Binding HypA with a minibinder, side chain by side chain

A binder at this site must satisfy several kinds of chemistry at once: a strand edge with open backbone hydrogen bonds, loops bearing greasy side chains, and helices that mix hydrophobic residues with glutamates. The target is the hydrogenase maturation factor HypA from Eubacteriales. All structures and binding effects here come from computation, and none from measurement.

Target sequence: MHELGILSSMLKTLDQIMIDENLSSIEKVVLRVGEISGVVPAYIEECYPAAVYKTKYENMQLEMEVVPGIVRCNDCKKEFNAYLHDLKCPNCGSQDLFPLSGREFMIKEIIAC

Starting binder: QEKQRKTLKSNPFPKGTLSPLYLEFLKSRWKLEDELKKASPEGRKEIKKKIGETLEEMAKKGEPPLKDFINQ

The predicted pose of the binder on its target:
Amino acid sequence: MHELGILSSMLKTLDQIMIDENLSSIEKVVLRVGEISGVVPAYIEECYPAAVYKTKYENMQLEMEVVPGIVRCNDCKKEFNAYLHDLKCPNCGSQDLFPLSGREFMIKEIIAC
Amino acid sequence: QEKQRKTLKSNPFPKGTLSPLYLEFLKSRWKLEDELKKASPEGRKEIKKKIGETLEEMAKKGEPPLKDFINQ
Repeated sequence: MHELGILSSMLKTLDQIMIDENLSSIEKVVLRVGEISGVVPAYIEECYPAAVYKTKYENMQLEMEVVPGIVRCNDCKKEFNAYLHDLKCPNCGSQDLFPLSGREFMIKEIIAC
Repeated sequence: QEKQRKTLKSNPFPKGTLSPLYLEFLKSRWKLEDELKKASPEGRKEIKKKIGETLEEMAKKGEPPLKDFINQ
């Protein structure tokens, strides 16, 4: 299951952060999830318990912040939310789109001690 | 022990116009998310499999896999 592999990679990154920063535990991880990143947030939520089960992160809280998928039409320069407009410029119908935000999928921050 | 908030820097993501391949990928992922939200528990396993397959297909076609965007 590929989203479980994504979460496993996140936990390996957290392992390294705990070592580098001499941390005892992580209470919360906050992800930034872009609307045009291709990540399916509902599925991440569903996989999360299995990903952390029987690890040191079993009680870690997962929070996801959605970043709006804003694009600029290359043909008419209209800026719009690509998700809401189904990847078509509402002004001219073009799908020639330049991303301004929402392509990211990253760990934004952790709360740790 | 004191709680600490640590903000992580991100890796860059591909810049430039969204390719037709990436547009189809996004539409596929959004459709599968909608199907997952509506599915019975019995139907969710097949939808989850399809979701994983779209990521593998995208990686083979030269778009970076999503896990490469998580802080390195």

The binder lays a short strand along the target's strand edge and continues through a loop, two helices and a tail. Every edit is to the binder, and each variant is compared with the template, the best design so far.

The K27→F, K48→R, N71→G variant is predicted to perform on par with the template. F27 keeps the first helix against target L87, and R48 preserves the second helix's salt bridge to target E46. G71 gives up the tail's hydrogen bonds to target T13 and I107, which suggests they are dispensable.

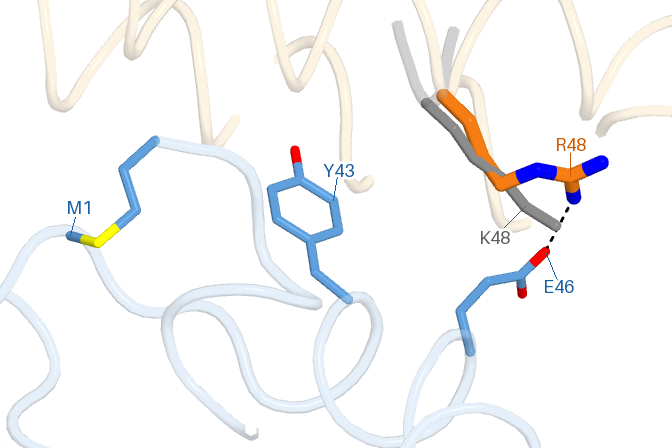
K48→R near target M1, Y43 and E46, with the old side chain gray, the new one orange and target residues blue. Throughout, dashed lines are the polar contacts of just the one model drawn; the discussion ignores those that don't recur across predictions.

T7→Y with K27→V appears, in the model, to impair binding severely. T7, on the strand, only grazes target K108 and E109, while K27 rests on target L87. The variant has no reliable modelled position, so contacts cannot say which edit is responsible.

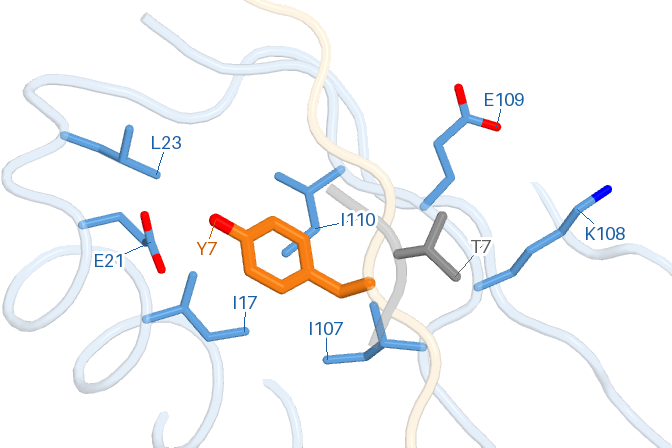
T7→Y beside target K108, E109 and their neighbors.

For T7→K with I51→M, predicted binding holds. K7 skims the target as lightly as threonine does. In the second helix, M51 keeps isoleucine's hydrophobic contact with target Y43 and also reaches target V40, without a net benefit.

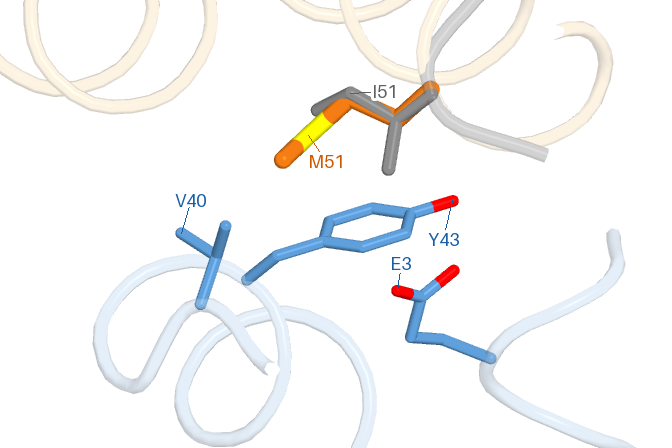
I51→M with target E3, V40 and Y43.

R5→K with N71→S makes for an essentially unchanged binder in the prediction. Lysine retains the strand's positive charge, its salt bridge to target E109 and its packing on target I111. S71 merely brushes target T13, so the asparagine's hydrogen bonds again look optional.

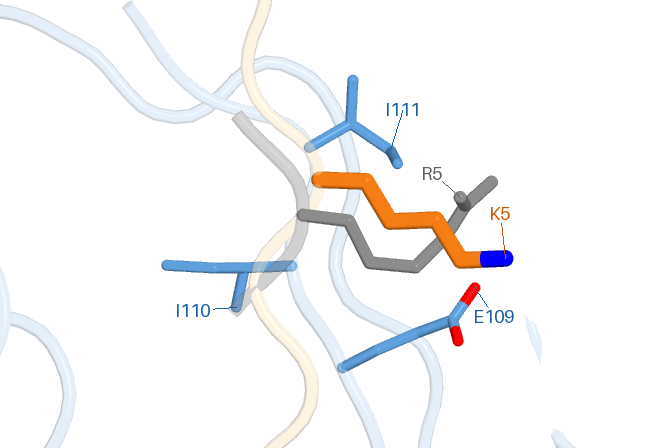
R5→K with target E109, I110 and I111.

Grafting W30→F, E33→R and N71→S onto the template loosens its predicted grip. F30, in the first helix, still meets target Y83 and L87, but loses target I36 and lacks the indole NH that bonds to the target's E35 backbone. R33 adds a hydrogen bond to target Y83, and S71 makes no lasting contact. Since N71→S was tolerated earlier, the helix edits are likelier causes.

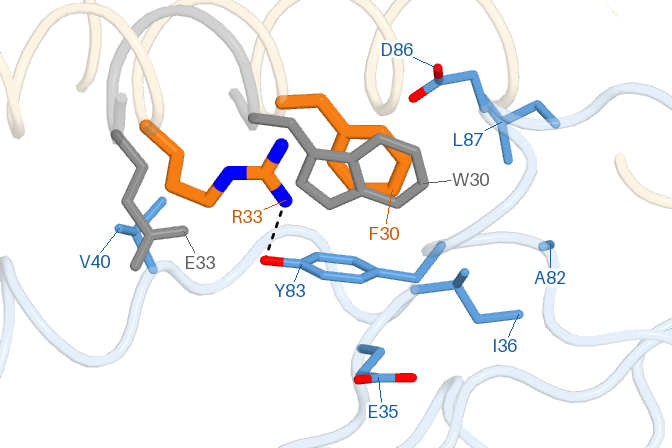
W30→F and E33→R among target E35, I36, V40, Y83 and L87.

The Q4→N, I51→K variant is predicted to perform worse than the template. N4 keeps the strand's backbone bond to target A112, whereas K51 leaves target Y43. Given that methionine was accommodated, position 51 probably prefers an uncharged, greasy side chain.

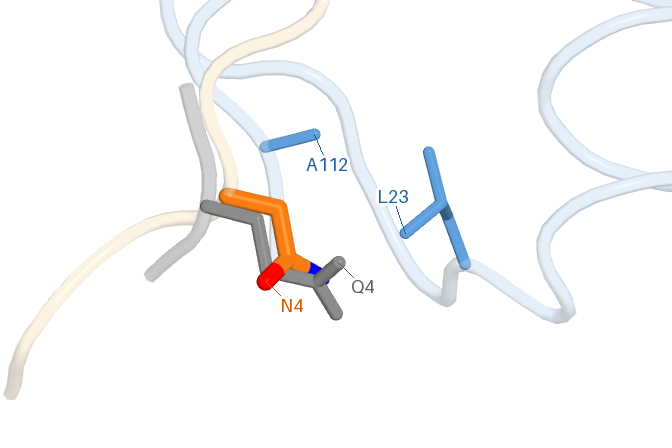
Q4→N near target L23 and A112.

L18→E with F69→Y appears to weaken predicted binding sharply. L18, in the loop, pairs its backbone with target L97 and packs against target P99 and R103; F69, in the tail, grazes target F105. The variant cannot be placed with confidence. Burying a carboxylate where leucine sits could be costly, though the tyrosine may contribute too.

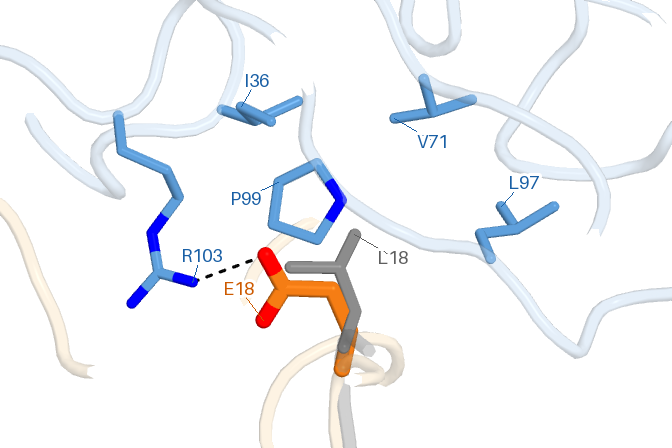
L18→E among target I36, V71, L97, P99 and R103.

With T17→D and L18→I, computed binding worsens. D17 keeps the hydrogen bond to target N74 but brings negative charge close to target D96. I18 retains the backbone pairing and target P99 while losing target R103. Either repulsion or poorer packing could explain the decline.

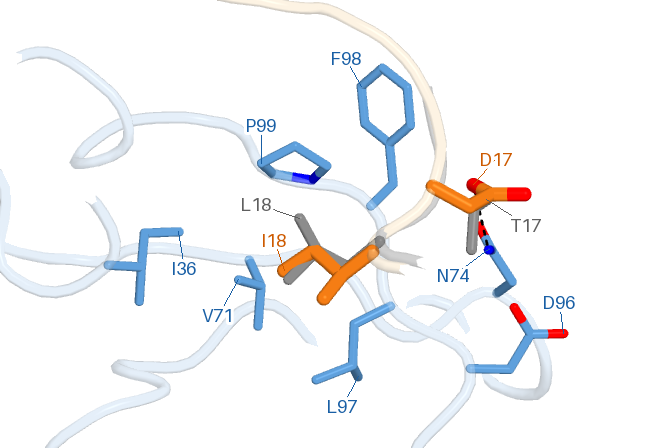
L18→I and T17→D with target N74, D96, L97 and P99.

F25→L with L26→V makes for a worse predicted binder. Both edits shrink side chains on the first helix. V26 still touches target I36 and L87, but L25 no longer covers target G38, a glycine whose exposed backbone may suit a broad ring. Binder Y22 also loses its hydrogen bond to target S37.

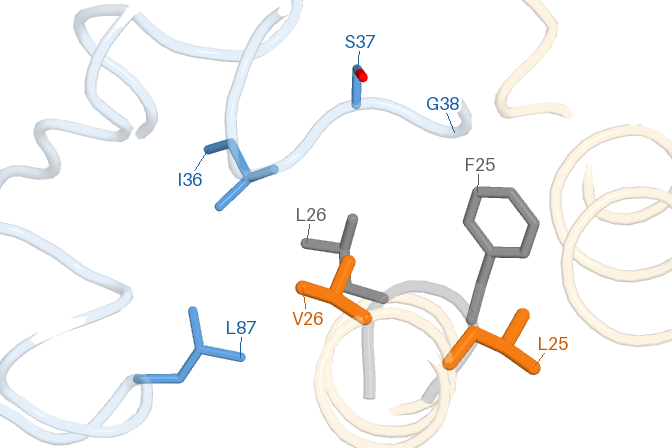
L26→V and F25→L with target I36, S37, G38 and L87.

Adding W30→I and R44→T to the template weakens its modelled hold. Like phenylalanine, I30 keeps target Y83 and L87 but loses target I36 and the bond to target E35. T44, in the second helix, forfeits the salt bridge to target E46. Both losses may matter.

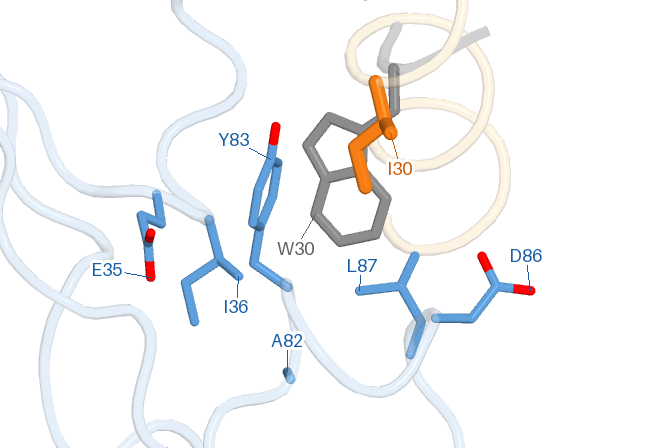
W30→I among target E35, I36, Y83 and L87.

The E2→Q, L26→R, I51→L variant is predicted to perform far worse than the template, and no dependable complex emerges. E2 hardly meets the target, and leucine preserves the hydrophobic character at 51. Suspicion therefore falls on R26, which puts charge where leucine packs against target I36 and L87.

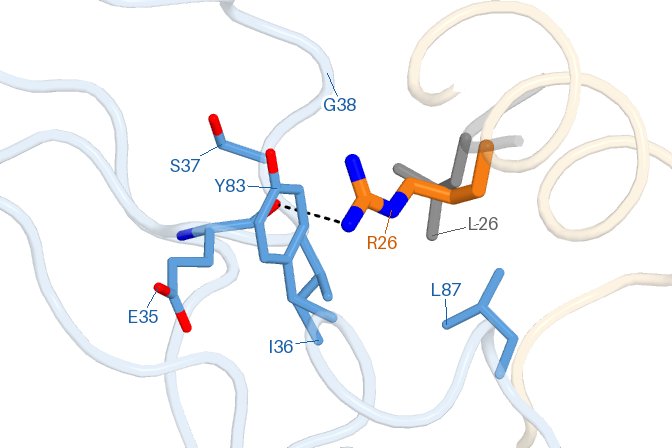
L26→R with target I36, L87 and nearby residues.

P14→Y with L18→I appears to leave modelled binding about where it was. Proline touches only target R103, whereas Y14 spreads along the target's P99 to E104 loop and adds hydrogen bonds. I18 keeps its backbone pairing, but both it and binder F13 lose target R103. More contacts need not mean a better design.

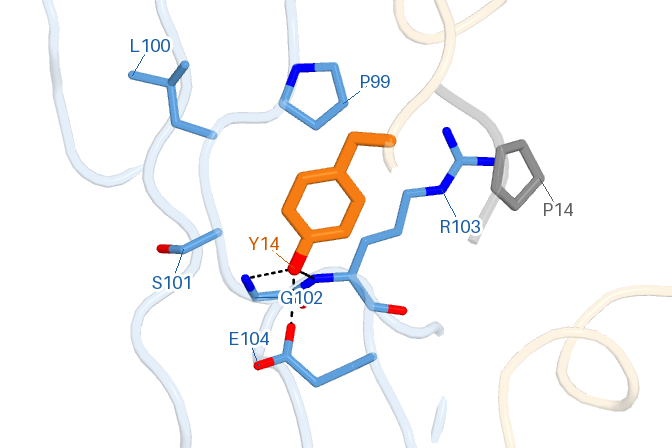
P14→Y along target P99 to E104, with the old binder laid onto the new pose.

For L23→M, L26→K and L55→I, predicted binding falls steeply. In the template, L23 leans on target L87 and L55 on target H2; the variant has no trustworthy pose. Those two edits stay hydrophobic, while K26 again introduces charge beside target I36 and L87, strengthening the inference that this patch disfavors it.

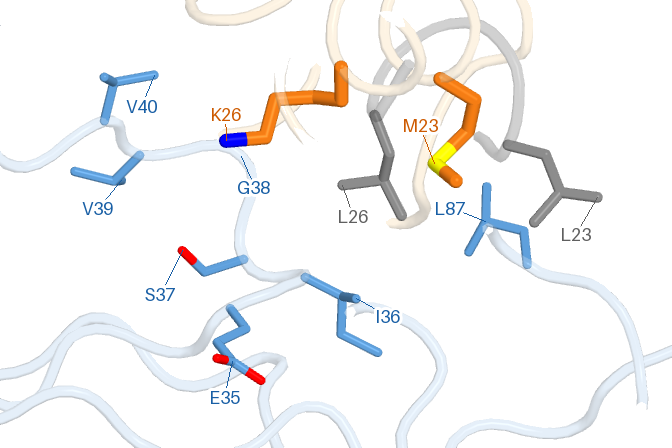
L26→K and L23→M near target I36, G38 and L87.

K6→I with T7→K makes for a better predicted binder. I6 surrenders the salt bridge to target E21 but keeps the backbone bond to target I110 and adds packing on target L23. Its branched side chain suits both a strand and these greasy neighbors. K7 now lies against target E109. T7→K brought no gain when paired with I51→M, which hints at I6 without isolating it. Both edits enter the template.

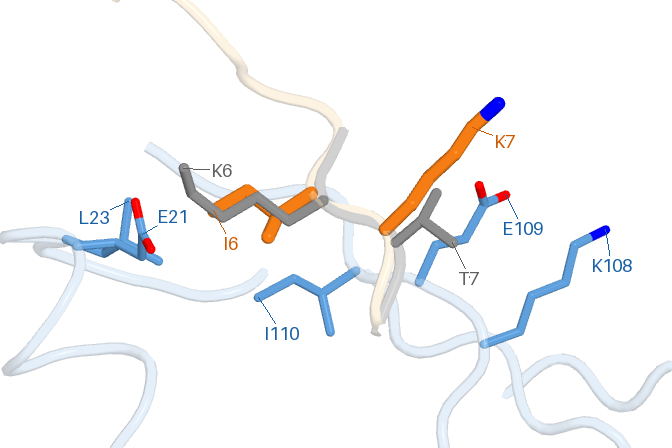
K6→I and T7→K with target E21, L23, E109 and I110.

Grafting L23→Q, K27→V and E33→L onto this template loosens its computed grip. Q23 stays on target L87 and bonds to the target's Q95 backbone, but the shorter V27 scarcely reaches target L87. L33 keeps target V40 while losing its packing and hydrogen bond with target Y43, as does binder R29 with that tyrosine. Thinner contact along the first helix may be the cost.

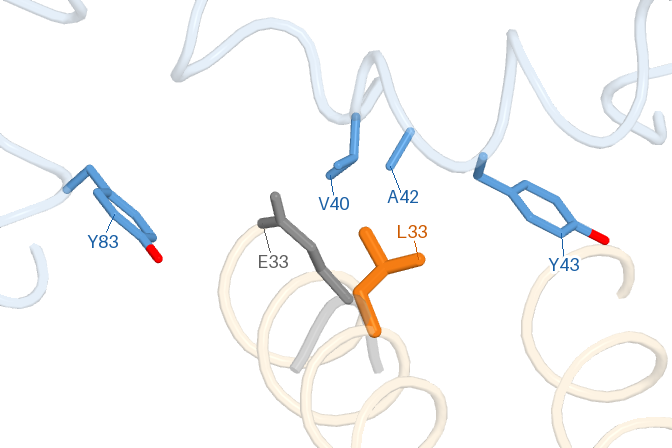
E33→L with target V40, A42, Y43 and Y83.

The Q4→D, L32→F, E33→Y variant is predicted to perform much worse than the template. D4 retains the backbone bond to target A112, and F32, like leucine, only grazes target Y43. Y33 trades target Y43 for A42. These modest shifts do not explain so large a drop.

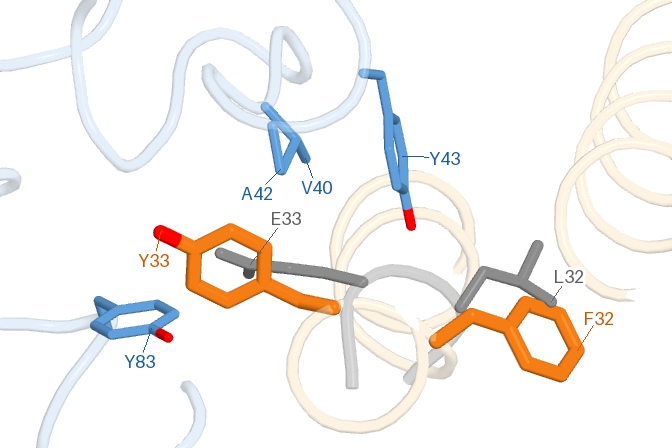
E33→Y and L32→F with target V40, A42, Y43 and Y83.

R29→M, P64→L and D68→L together appear to improve predicted binding. M29 packs on target G38, giving up arginine's hydrogen bonds and its salt bridge to target E3. In the tail, where neither old residue held a lasting contact, L64 brushes target S37, and L68 packs on target F105 and makes a backbone hydrogen bond to target S9. Binder E33 shifts from target Y43 to A42. Added hydrophobic cover plausibly outweighs the polar losses, though no edit can be credited alone. All three join the template.

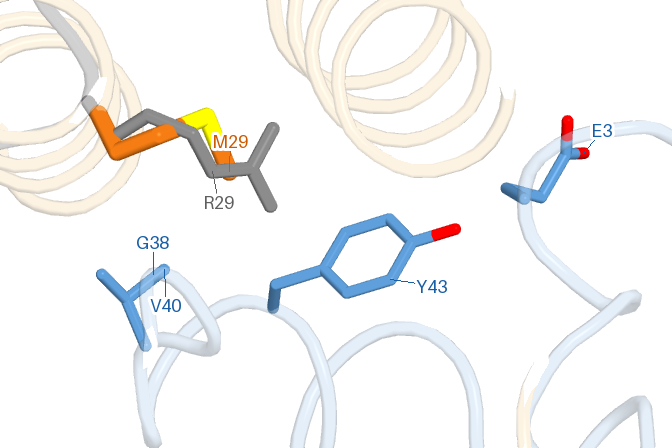
R29→M with target E3, G38, V40 and Y43.

With E2→Q, R44→F and K48→H, computed binding worsens greatly. Q2 remains peripheral. F44 swaps the salt bridge to target E46 for packing on target Y43, and H48 abandons target Y43, E46 and C47 for M1. Removing both positive side chains near that glutamate is a likely cause.

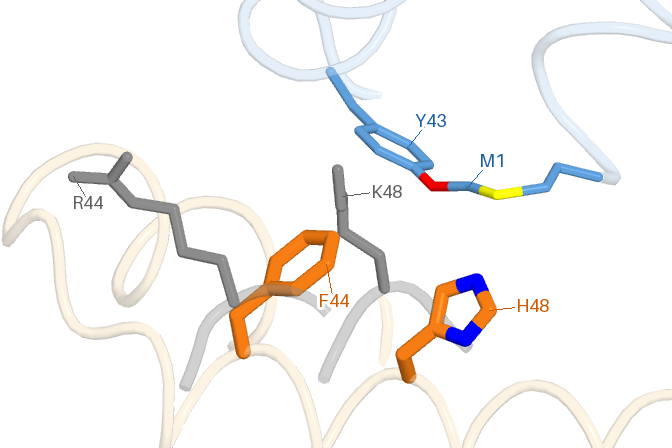
K48→H and R44→F with target M1 and Y43, the old binder laid onto the new pose.

The best design carries K6→I, T7→K, R29→M, P64→L and D68→L. It has a confidently modelled interface and is predicted to bind far better than the start.

Final binder: QEKQRIKLKSNPFPKGTLSPLYLEFLKSMWKLEDELKKASPEGRKEIKKKIGETLEEMAKKGELPLKLFINQ

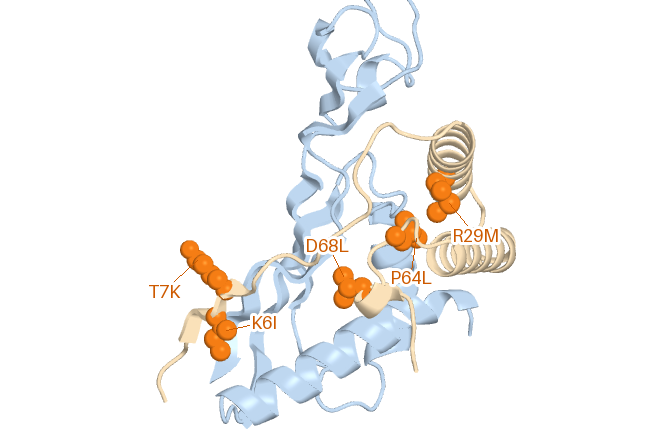
The final complex, with the target pale blue, the binder pale orange and the changed side chains as orange spheres.

Although edits always came in groups, the predictions favor a consistent pattern. The binder's strand should pair through positions 4, 6 and 8 with target A112, I110 and K108, offering a positive side chain at 5 and a branched hydrophobic one at 6. The first helix should cover the target's I36, G38, Y83 and L87 with F25, L26 and W30, whose size and hydrogen bond both seem useful. Hydrophobic residues are also favored at 18 against target P99, at 51 against target Y43 and at 68 against target F105, with positive charge at 44 and 48 near target E46.

The predictions argue against charge at binder positions 18, 26 and 51, an acid at 17 beside target D96, smaller side chains at 25 and 30, and replacing E33. Polar contacts vary in worth: the best design does without the salt bridges to target E21 and E3, but keeps those to target E46 and E109.